# Reshaping an antibody interface on an EfeO-type cupredoxin-like protein

The surface this antibody covered was mostly loops, flanking a short helical stretch and a few strand residues. It mixed greasy methionines and prolines with polar side chains and exposed backbone. It belonged to an EfeO-type cupredoxin-like domain-containing protein from the Bacteroidota/Chlorobiota group.

Target sequence: MTPEDGAGHGVTMQDGVQVVEITAGASGYEPGQITLQAGVPARLIFTRTTPSACLEQVMIPDFGIEATDLPMNEPVVIEFTPTEAGTFSFICGMNMQHGTLVVQS

Starting antibody Fv: VH: DVQLQESGPSLVKPSQTLSLTCSVTGDSISNLGLSWIRKFPGNRLEYMGFVEYDGEIKYNPSLKSRISITRDTSKNQYYLDLNSVTTEDTATYYCANVRLRYWGQGTLVTVSA VL: DIVLTQSPATLSVTPGNSVSLSCRASQSVYGLLHWYQQKSHESPRLLIKYASQLQSGIPSRFSGSGSGTDFTLSINSVETEDFGMYFCQQRGDYHLTFGGGTKLEIK

Backbone model:
Amino acid sequence: MTPEDGAGHGVTMQDGVQVVEITAGASGYEPGQITLQAGVPARLIFTRTTPSACLEQVMIPDFGIEATDLPMNEPVVIEFTPTEAGTFSFICGMNMQHGTLVVQS
Amino acid sequence: DVQLQESGPSLVKPSQTLSLTCSVTGDSISNLGLSWIRKFPGNRLEYMGFVEYDGEIKYNPSLKSRISITRDTSKNQYYLDLNSVTTEDTATYYCANVRLRYWGQGTLVTVSA
Amino acid sequence: DIVLTQSPATLSVTPGNSVSLSCRASQSVYGLLHWYQQKSHESPRLLIKYASQLQSGIPSRFSGSGSGTDFTLSINSVETEDFGMYFCQQRGDYHLTFGGGTKLEIK
């Protein structure tokens, strides 16, 4: 496949699962926007690198992912299957940092 | 374990500045943001503002013209200044971390002529 | 500001009975709603975080539910140590607000 894959998304396919590594750092989430395919299981791997109180948890309200603790420098796996196309958010525990989930058909 | 303790005067005259200190033990304030909260007579709680671990500040809009939250990382302390107080500022003042998990024991400040 | 309306203002209960306390937000706070207990001469104590997650060290008779704008704190089989003030608190906005409180008192 050519190098025209979307820059900064970081999505890889592993055994039918869309895997994304996300850093919760001093400038917020990196990558801040993630593109996923609808109907395909997703595995988001969050690692917090900042003592920010907001980034101590992450949630994905539209997909029923409740506030999940992100211990410092420890990868945390969140799994779900995005069933509908659209634009959604993942947010920190104080709603001051946002990431974007773009789900495509 | 993080511990927080408020200190300062218990009586302040109207029009003066109310000044309080929050002393933190068990962690460095370089890793810990702090909030100030007050409880009025009649049990109403009001958040006053917070300062994050990196010094970023958010104030309650209703207080923004009168409030200052500062810190001294070498002393591991946070400070609250509230200018031009009136009797309506009489309250128990608390410091707490940004997530409001750890609270100080509170200090009553009475504003009276 | 996000206004949190707690009801009832006062709730009288005989120990052993169960109660539910309501908190309604003026706009969605998602699941960023927390519950605190405050007894006389004490600092507030976190009971429930993120609407439904029981804080470590809190008895399992406490539970929380709700999302968006409507939230409930439930106390199954109230004990005498549970009497006091209960507050909800939201972080759906940087300007944190508290509800007006519910006083839980012995019937």

Every structure and binding change here was predicted by computation, not observed in an experiment. Residues are numbered sequentially along each chain, without an antibody numbering scheme. Each variant was built on, and compared with, the best design so far, called the template.

## 1. Light-chain Y30I

Light-chain Y30, in CDR-L1, only grazed target I91 and N95. Here was the verdict on Y30I: it was predicted to bind better, and it became the template. The isoleucine rested against target P61, suggesting that a compact, branched hydrocarbon suited the proline ring.

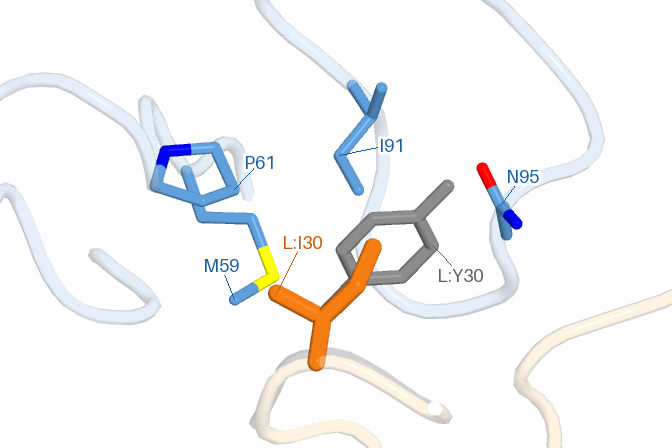
Light-chain Y30I, with the old side chain in gray, the new one in orange, and target M59, P61, I91 and N95 in blue. Here and below, any dashes link polar atoms that lie close in one sampled model; the discussion ignores those that don't recur across predictions.

## 2. Light-chain Y50N + Y94F

Light-chain Y50, in CDR-L2, lay against target Q57, A67 and G93, hydrogen bonding to Q57 and the G93 backbone. Light-chain Y94, in CDR-L3, touched target M96. The computed consequence for complex formation was a loss.

The asparagine kept the Q57 bond and A67 contact but missed G93, while the phenylalanine only brushed M96. Thinner packing at either site could have been responsible.

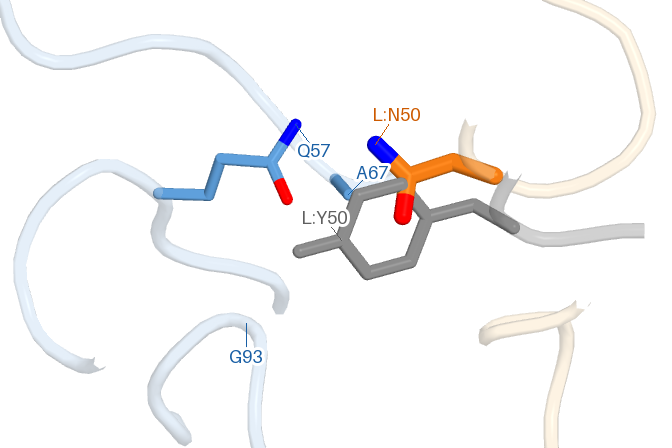
Light-chain Y50N beside target Q57, A67 and G93.

## 3. Heavy-chain Y53N + light-chain L32Y

Heavy-chain Y53, in CDR-H2, hydrogen bonded to target T50 and covered P51 and S52. Light-chain L32, in CDR-L1, met target M59, G93 and N95. Judged against the template, the predicted effect on binding was a reduction.

The asparagine traded T50 for a bond to the target's P51 backbone, and the new tyrosine added target I91, M94 and a bond to the C92 backbone. Meanwhile, heavy-chain V98 and R99 lost target A53. The new contacts may have come at the expense of better ones.

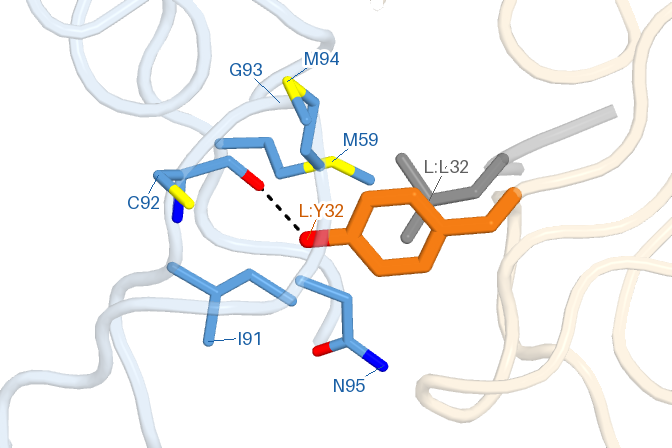
Light-chain L32Y among target M59, I91, C92, G93, M94 and N95.

## 4. Light-chain I30L

Light-chain I30 sat against target P61. For the I30L variant, modelled affinity stayed about level, and the template kept isoleucine. Leucine only skimmed target P61 and I91, so a similar aliphatic side chain apparently sufficed even with a looser fit.

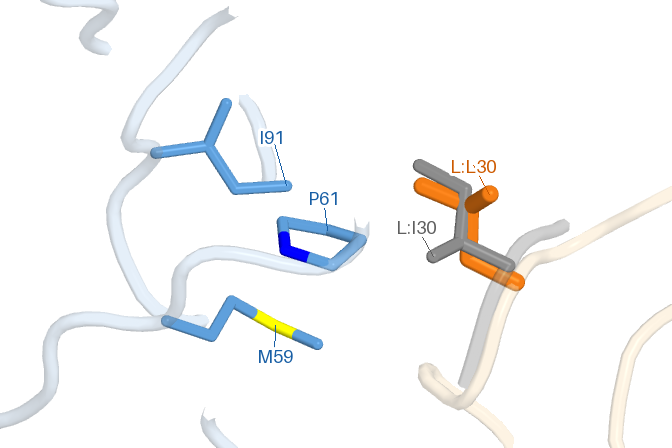
Light-chain I30L near target M59, P61 and I91.

## 5. Light-chain I30Y + Y50H

Consider this pair, which replaced the isoleucine on target P61 and the tyrosine spanning target Q57, A67 and G93. It was predicted to worsen binding greatly.

The restored tyrosine met target M59 and P61, but the histidine touched only Q57, without hydrogen bonding. The antibody shifted and lost bonds to target A67 and N95. Undoing Y30I probably cost something, and the smaller ring at light-chain 50 may have compounded it.

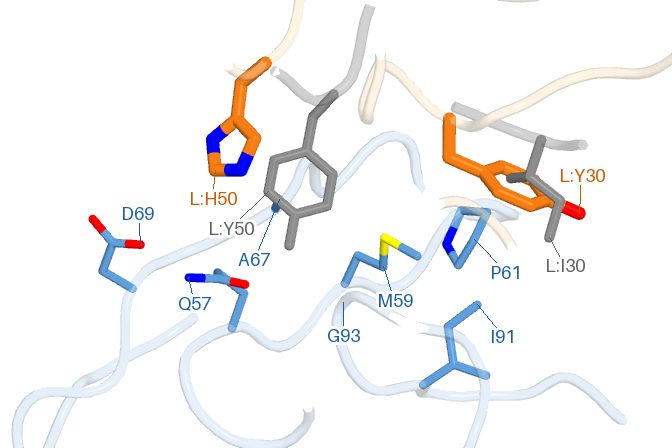
Light-chain I30Y + Y50H with target residues including Q57, M59, P61, A67 and G93.

## 6. Heavy-chain Y53I + R99A

Heavy-chain Y53 engaged target T50, P51 and S52, while heavy-chain R99, in CDR-H3, touched target A53 and formed a salt bridge with E56. Together, the substitutions reduced predicted affinity.

Isoleucine still covered P51 and S52 but could not hydrogen bond to T50, and alanine gave up the salt bridge. This variant alone could not separate their effects.

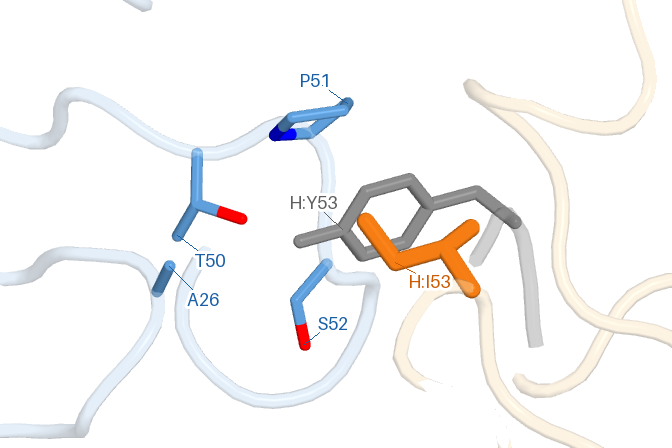
Heavy-chain Y53I beside target A26, T50, P51 and S52.

## 7. Heavy-chain K58E

Heavy-chain K58, in CDR-H2, leaned on target M96. The story with K58E was that it was expected to bind about the same, so it was not kept. Glutamate found no stable partner, implying that neither the lysine's contact nor its charge mattered much.

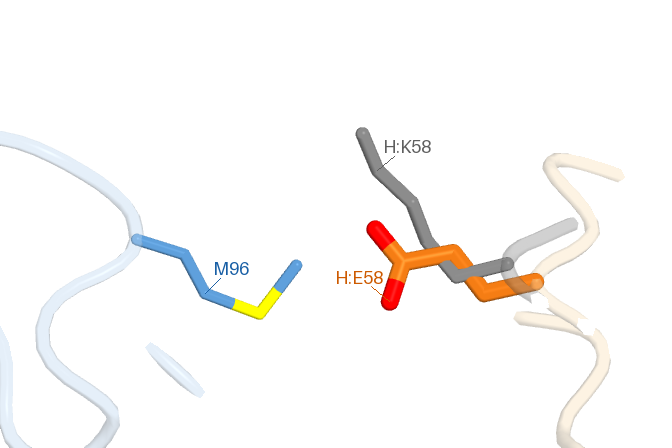
Heavy-chain K58E near target M96.

## 8. Heavy-chain R99S

This substitution removed the arginine that touched target A53 and paired with E56. The modelled consequence was no real difference, and the arginine stayed in the template.

Serine scarcely reached either target residue. Salt bridges often repay little more than the cost of pulling their charges from water, which may have applied here. That cast suspicion on heavy-chain Y53I in variant 6, although alanine and serine need not behave alike.

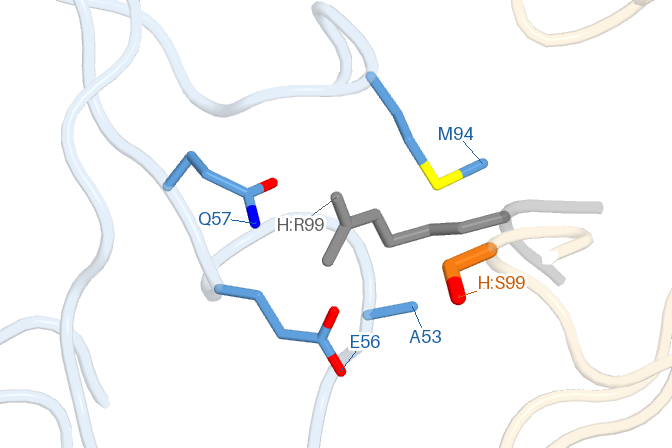
Heavy-chain R99S with target A53, E56, Q57 and M94.

## 9. Light-chain Y50G

Light-chain Y50 spread across target Q57, A67 and G93, combining packing with hydrogen bonds. The computed effect of Y50G, judged against the template, was a large reduction in binding.

Glycine made no lasting contact, and light-chain I30 came away from target P61. A new salt bridge from light-chain K49 to target D69 did not compensate. The tyrosine appeared to be an anchor that also helped seat the neighbouring loop.

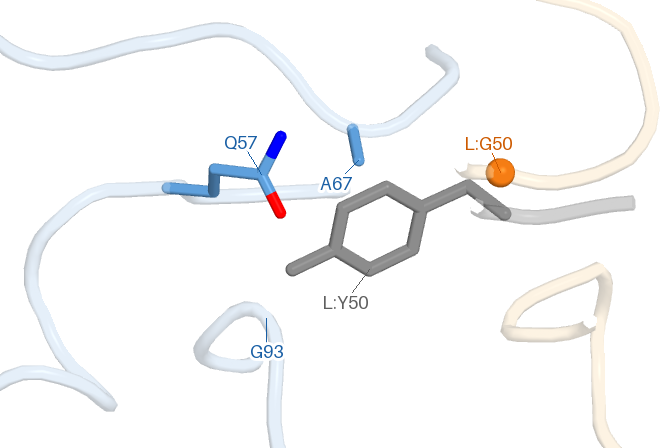
Light-chain Y50G facing target Q57, A67 and G93.

## 10. Heavy-chain F50S + light-chain I30T

Heavy-chain F50, in CDR-H2, pressed against target M96, and light-chain I30 against target P61. For this variant, predicted affinity fell sharply.

Neither small polar replacement held a steady contact. Methionine and proline both pair well with nonpolar partners, so uncovering them was a plausible cause, though each substitution's share remained unknown.

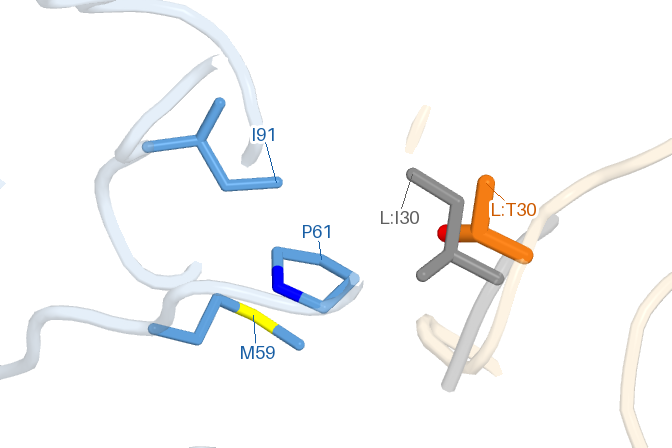
Light-chain I30T near target M59, P61 and I91.

## 11. Heavy-chain N31G

Consider N31G, which removed a CDR-H1 side chain that only brushed target P51. It left predicted binding essentially alone and was not adopted. Glycine was just as marginal a neighbour, so there was probably little to lose.

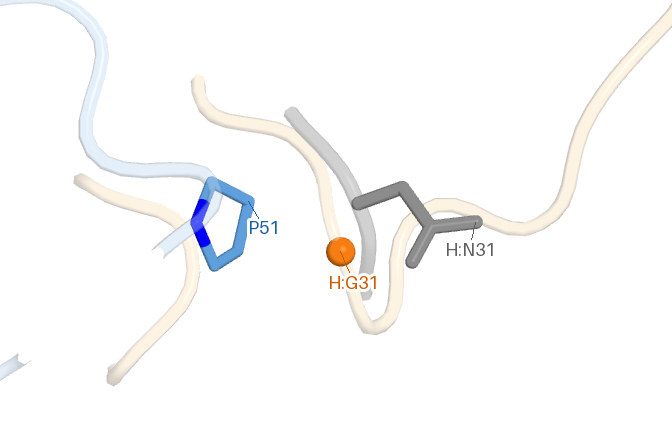
Heavy-chain N31G beside target P51.

## 12. Heavy-chain E52G

Heavy-chain E52, in CDR-H2, hydrogen bonded to the backbone of target A53, in the helical stretch. The E52G substitution greatly reduced modelled affinity.

Glycine offered no stable contact in return. Carboxylates suit the free backbone NH groups at the start of a helix, which could explain the size of the loss. Glycine may also have loosened the antibody loop.

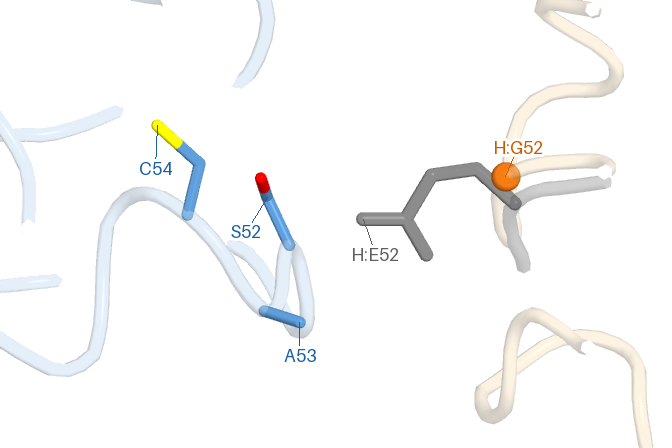
Heavy-chain E52G with target S52, A53 and C54.

## 13. Light-chain I30Y + R91Y

Light-chain I30 touched target P61, and light-chain R91, in CDR-L3, lay along target M94. The upshot for this pair was weaker predicted binding.

The tyrosines preserved those contacts, and the one at position 30 added target I91, but light-chain G92 lost its backbone bond to target N95. Reversing Y30I could account for the decline without any harm from R91Y. Simply reaching P61 did not seem to be enough.

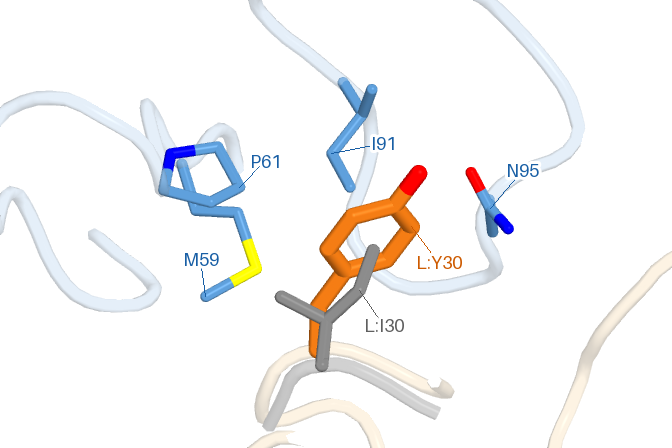
Light-chain I30Y among target M59, P61, I91 and N95.

## 14. Light-chain L32K + Y50S

Light-chain L32 covered target M59, G93 and N95, next to the patch held by light-chain Y50. The predicted consequence for complex formation was a severe loss.

The antibody could not be placed reliably, so no new contacts could be read. Removing the anchoring ring while putting a charge beside a methionine was a plausible explanation.

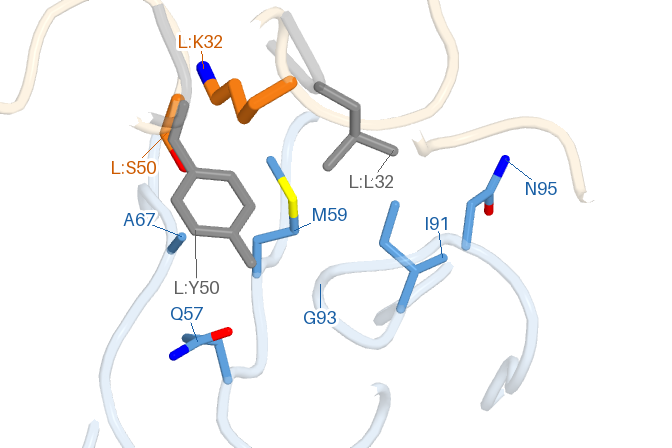
Light-chain L32K + Y50S, overlaid on the template's pose, with target Q57, M59, A67, I91, G93 and N95.

## 15. Heavy-chain K58D + light-chain Y50I

Heavy-chain K58 touched target M96, and light-chain Y50 bridged target Q57, A67 and G93. Relative to the template, the effect was a steep reduction in computed binding.

Aspartate had no consistent partner, isoleucine retained only A67, and light-chain I30 again left target P61. Since heavy-chain K58E had been neutral, Y50I was the likelier cause, suggesting that hydrophobicity alone could not replace the tyrosine.

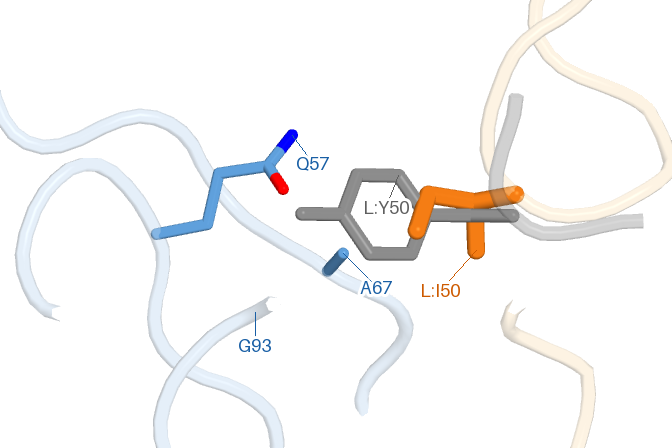
Light-chain Y50I beside target Q57, A67 and G93.

## 16. Light-chain G31V + G92N

Light-chain G31, in CDR-L1, had no stable target contact, while light-chain G92, in CDR-L3, bonded to target N95 through its backbone. For this variant, predicted affinity rose, and both substitutions entered the template.

The valine grazed target M59, and the asparagine hydrogen bonded to N95. Light-chain Y50 now reached M59 too, and light-chain D93 formed a backbone-to-backbone bond with target M94. Replacing flexible glycines may have settled the loops into a closer fit, but neither substitution was tested alone.

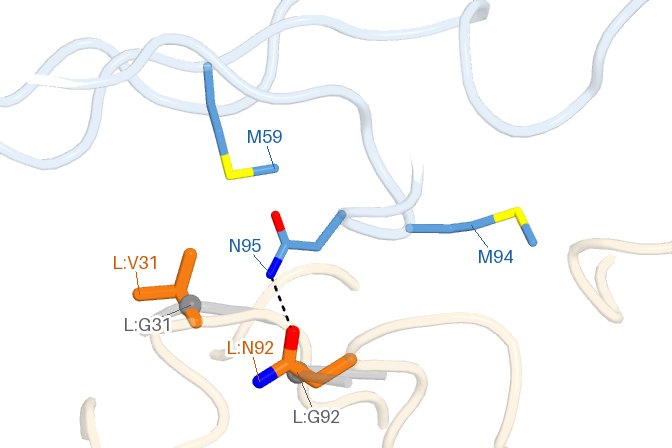
Light-chain G31V + G92N with target M59, M94 and N95.

## 17. Heavy-chain R101Y

Consider R101Y, at a CDR-H3 position with no steady hold on the target. It left expected binding about where the new template had it, and was not retained. The tyrosine only just reached target Q57, probably too lightly to matter.

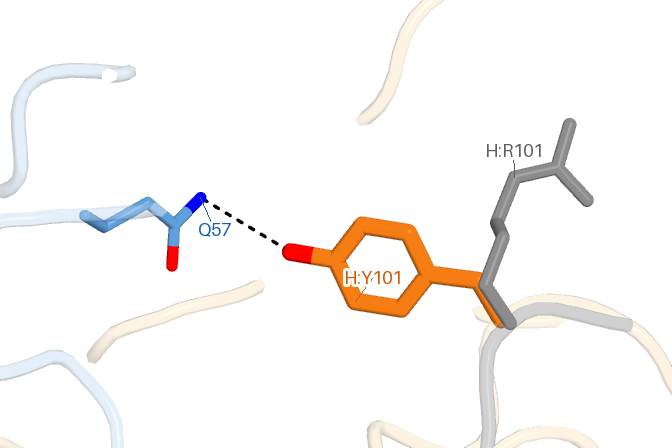
Heavy-chain R101Y near target Q57.

## 18. Heavy-chain Y53W

Heavy-chain Y53 still bonded to target T50 and lay over P51 and S52. The Y53W substitution was roughly neutral for predicted affinity, so the tyrosine stayed.

Tryptophan kept only the P51 contact. A broad ring against the proline may have mattered more than the T50 bond, or made up for its loss.

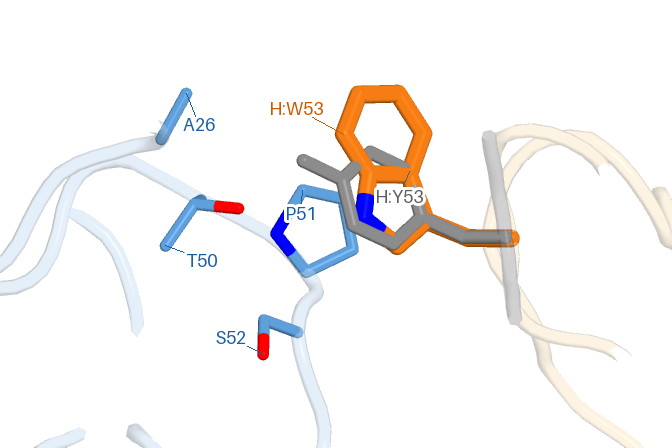
Heavy-chain Y53W beside target A26, T50, P51 and S52.

## The final design and what the target wants

The best design was variant 16, carrying light-chain Y30I + G31V + G92N. It was predicted to bind far better than the start, with a confidently modelled interface.

Final sequence: VH: DVQLQESGPSLVKPSQTLSLTCSVTGDSISNLGLSWIRKFPGNRLEYMGFVEYDGEIKYNPSLKSRISITRDTSKNQYYLDLNSVTTEDTATYYCANVRLRYWGQGTLVTVSA VL: DIVLTQSPATLSVTPGNSVSLSCRASQSVIVLLHWYQQKSHESPRLLIKYASQLQSGIPSRFSGSGSGTDFTLSINSVETEDFGMYFCQQRNDYHLTFGGGTKLEIK

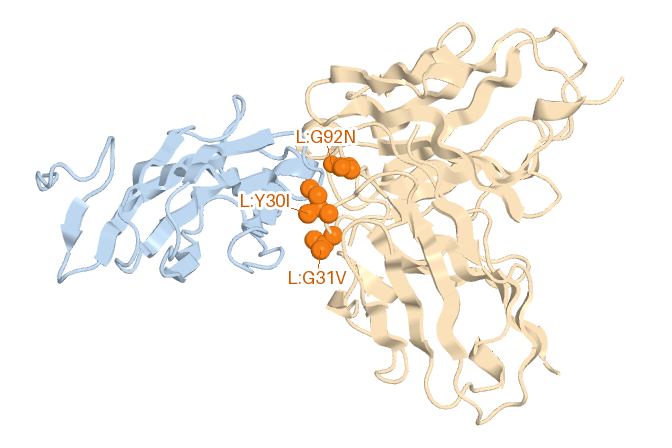
The final complex, with the target in pale blue, the antibody in pale orange, and side chains changed from the start as orange spheres.

The predictions most clearly favored keeping two anchors: a tyrosine at light-chain 50, to pack and hydrogen bond around target Q57 and G93, and a glutamate at heavy-chain 52, to meet the target's A53 backbone. They also favored isoleucine or leucine at light-chain 30, near target P61, and valine and asparagine together at light-chain 31 and 92.

More tentatively, because the losses came from paired substitutions, they favored aromatics at heavy-chain 50 and 53, against target M96 and P51, and leucine at light-chain 32, beside target M59. Heavy-chain 31, 58, 99 and 101 each tolerated the single substitution tried, even at the cost of a salt bridge. The moves to avoid, by these predictions, were shrinking either anchor and, less certainly, putting polar or charged side chains in place of the nonpolar ones covering the target's methionines and prolines.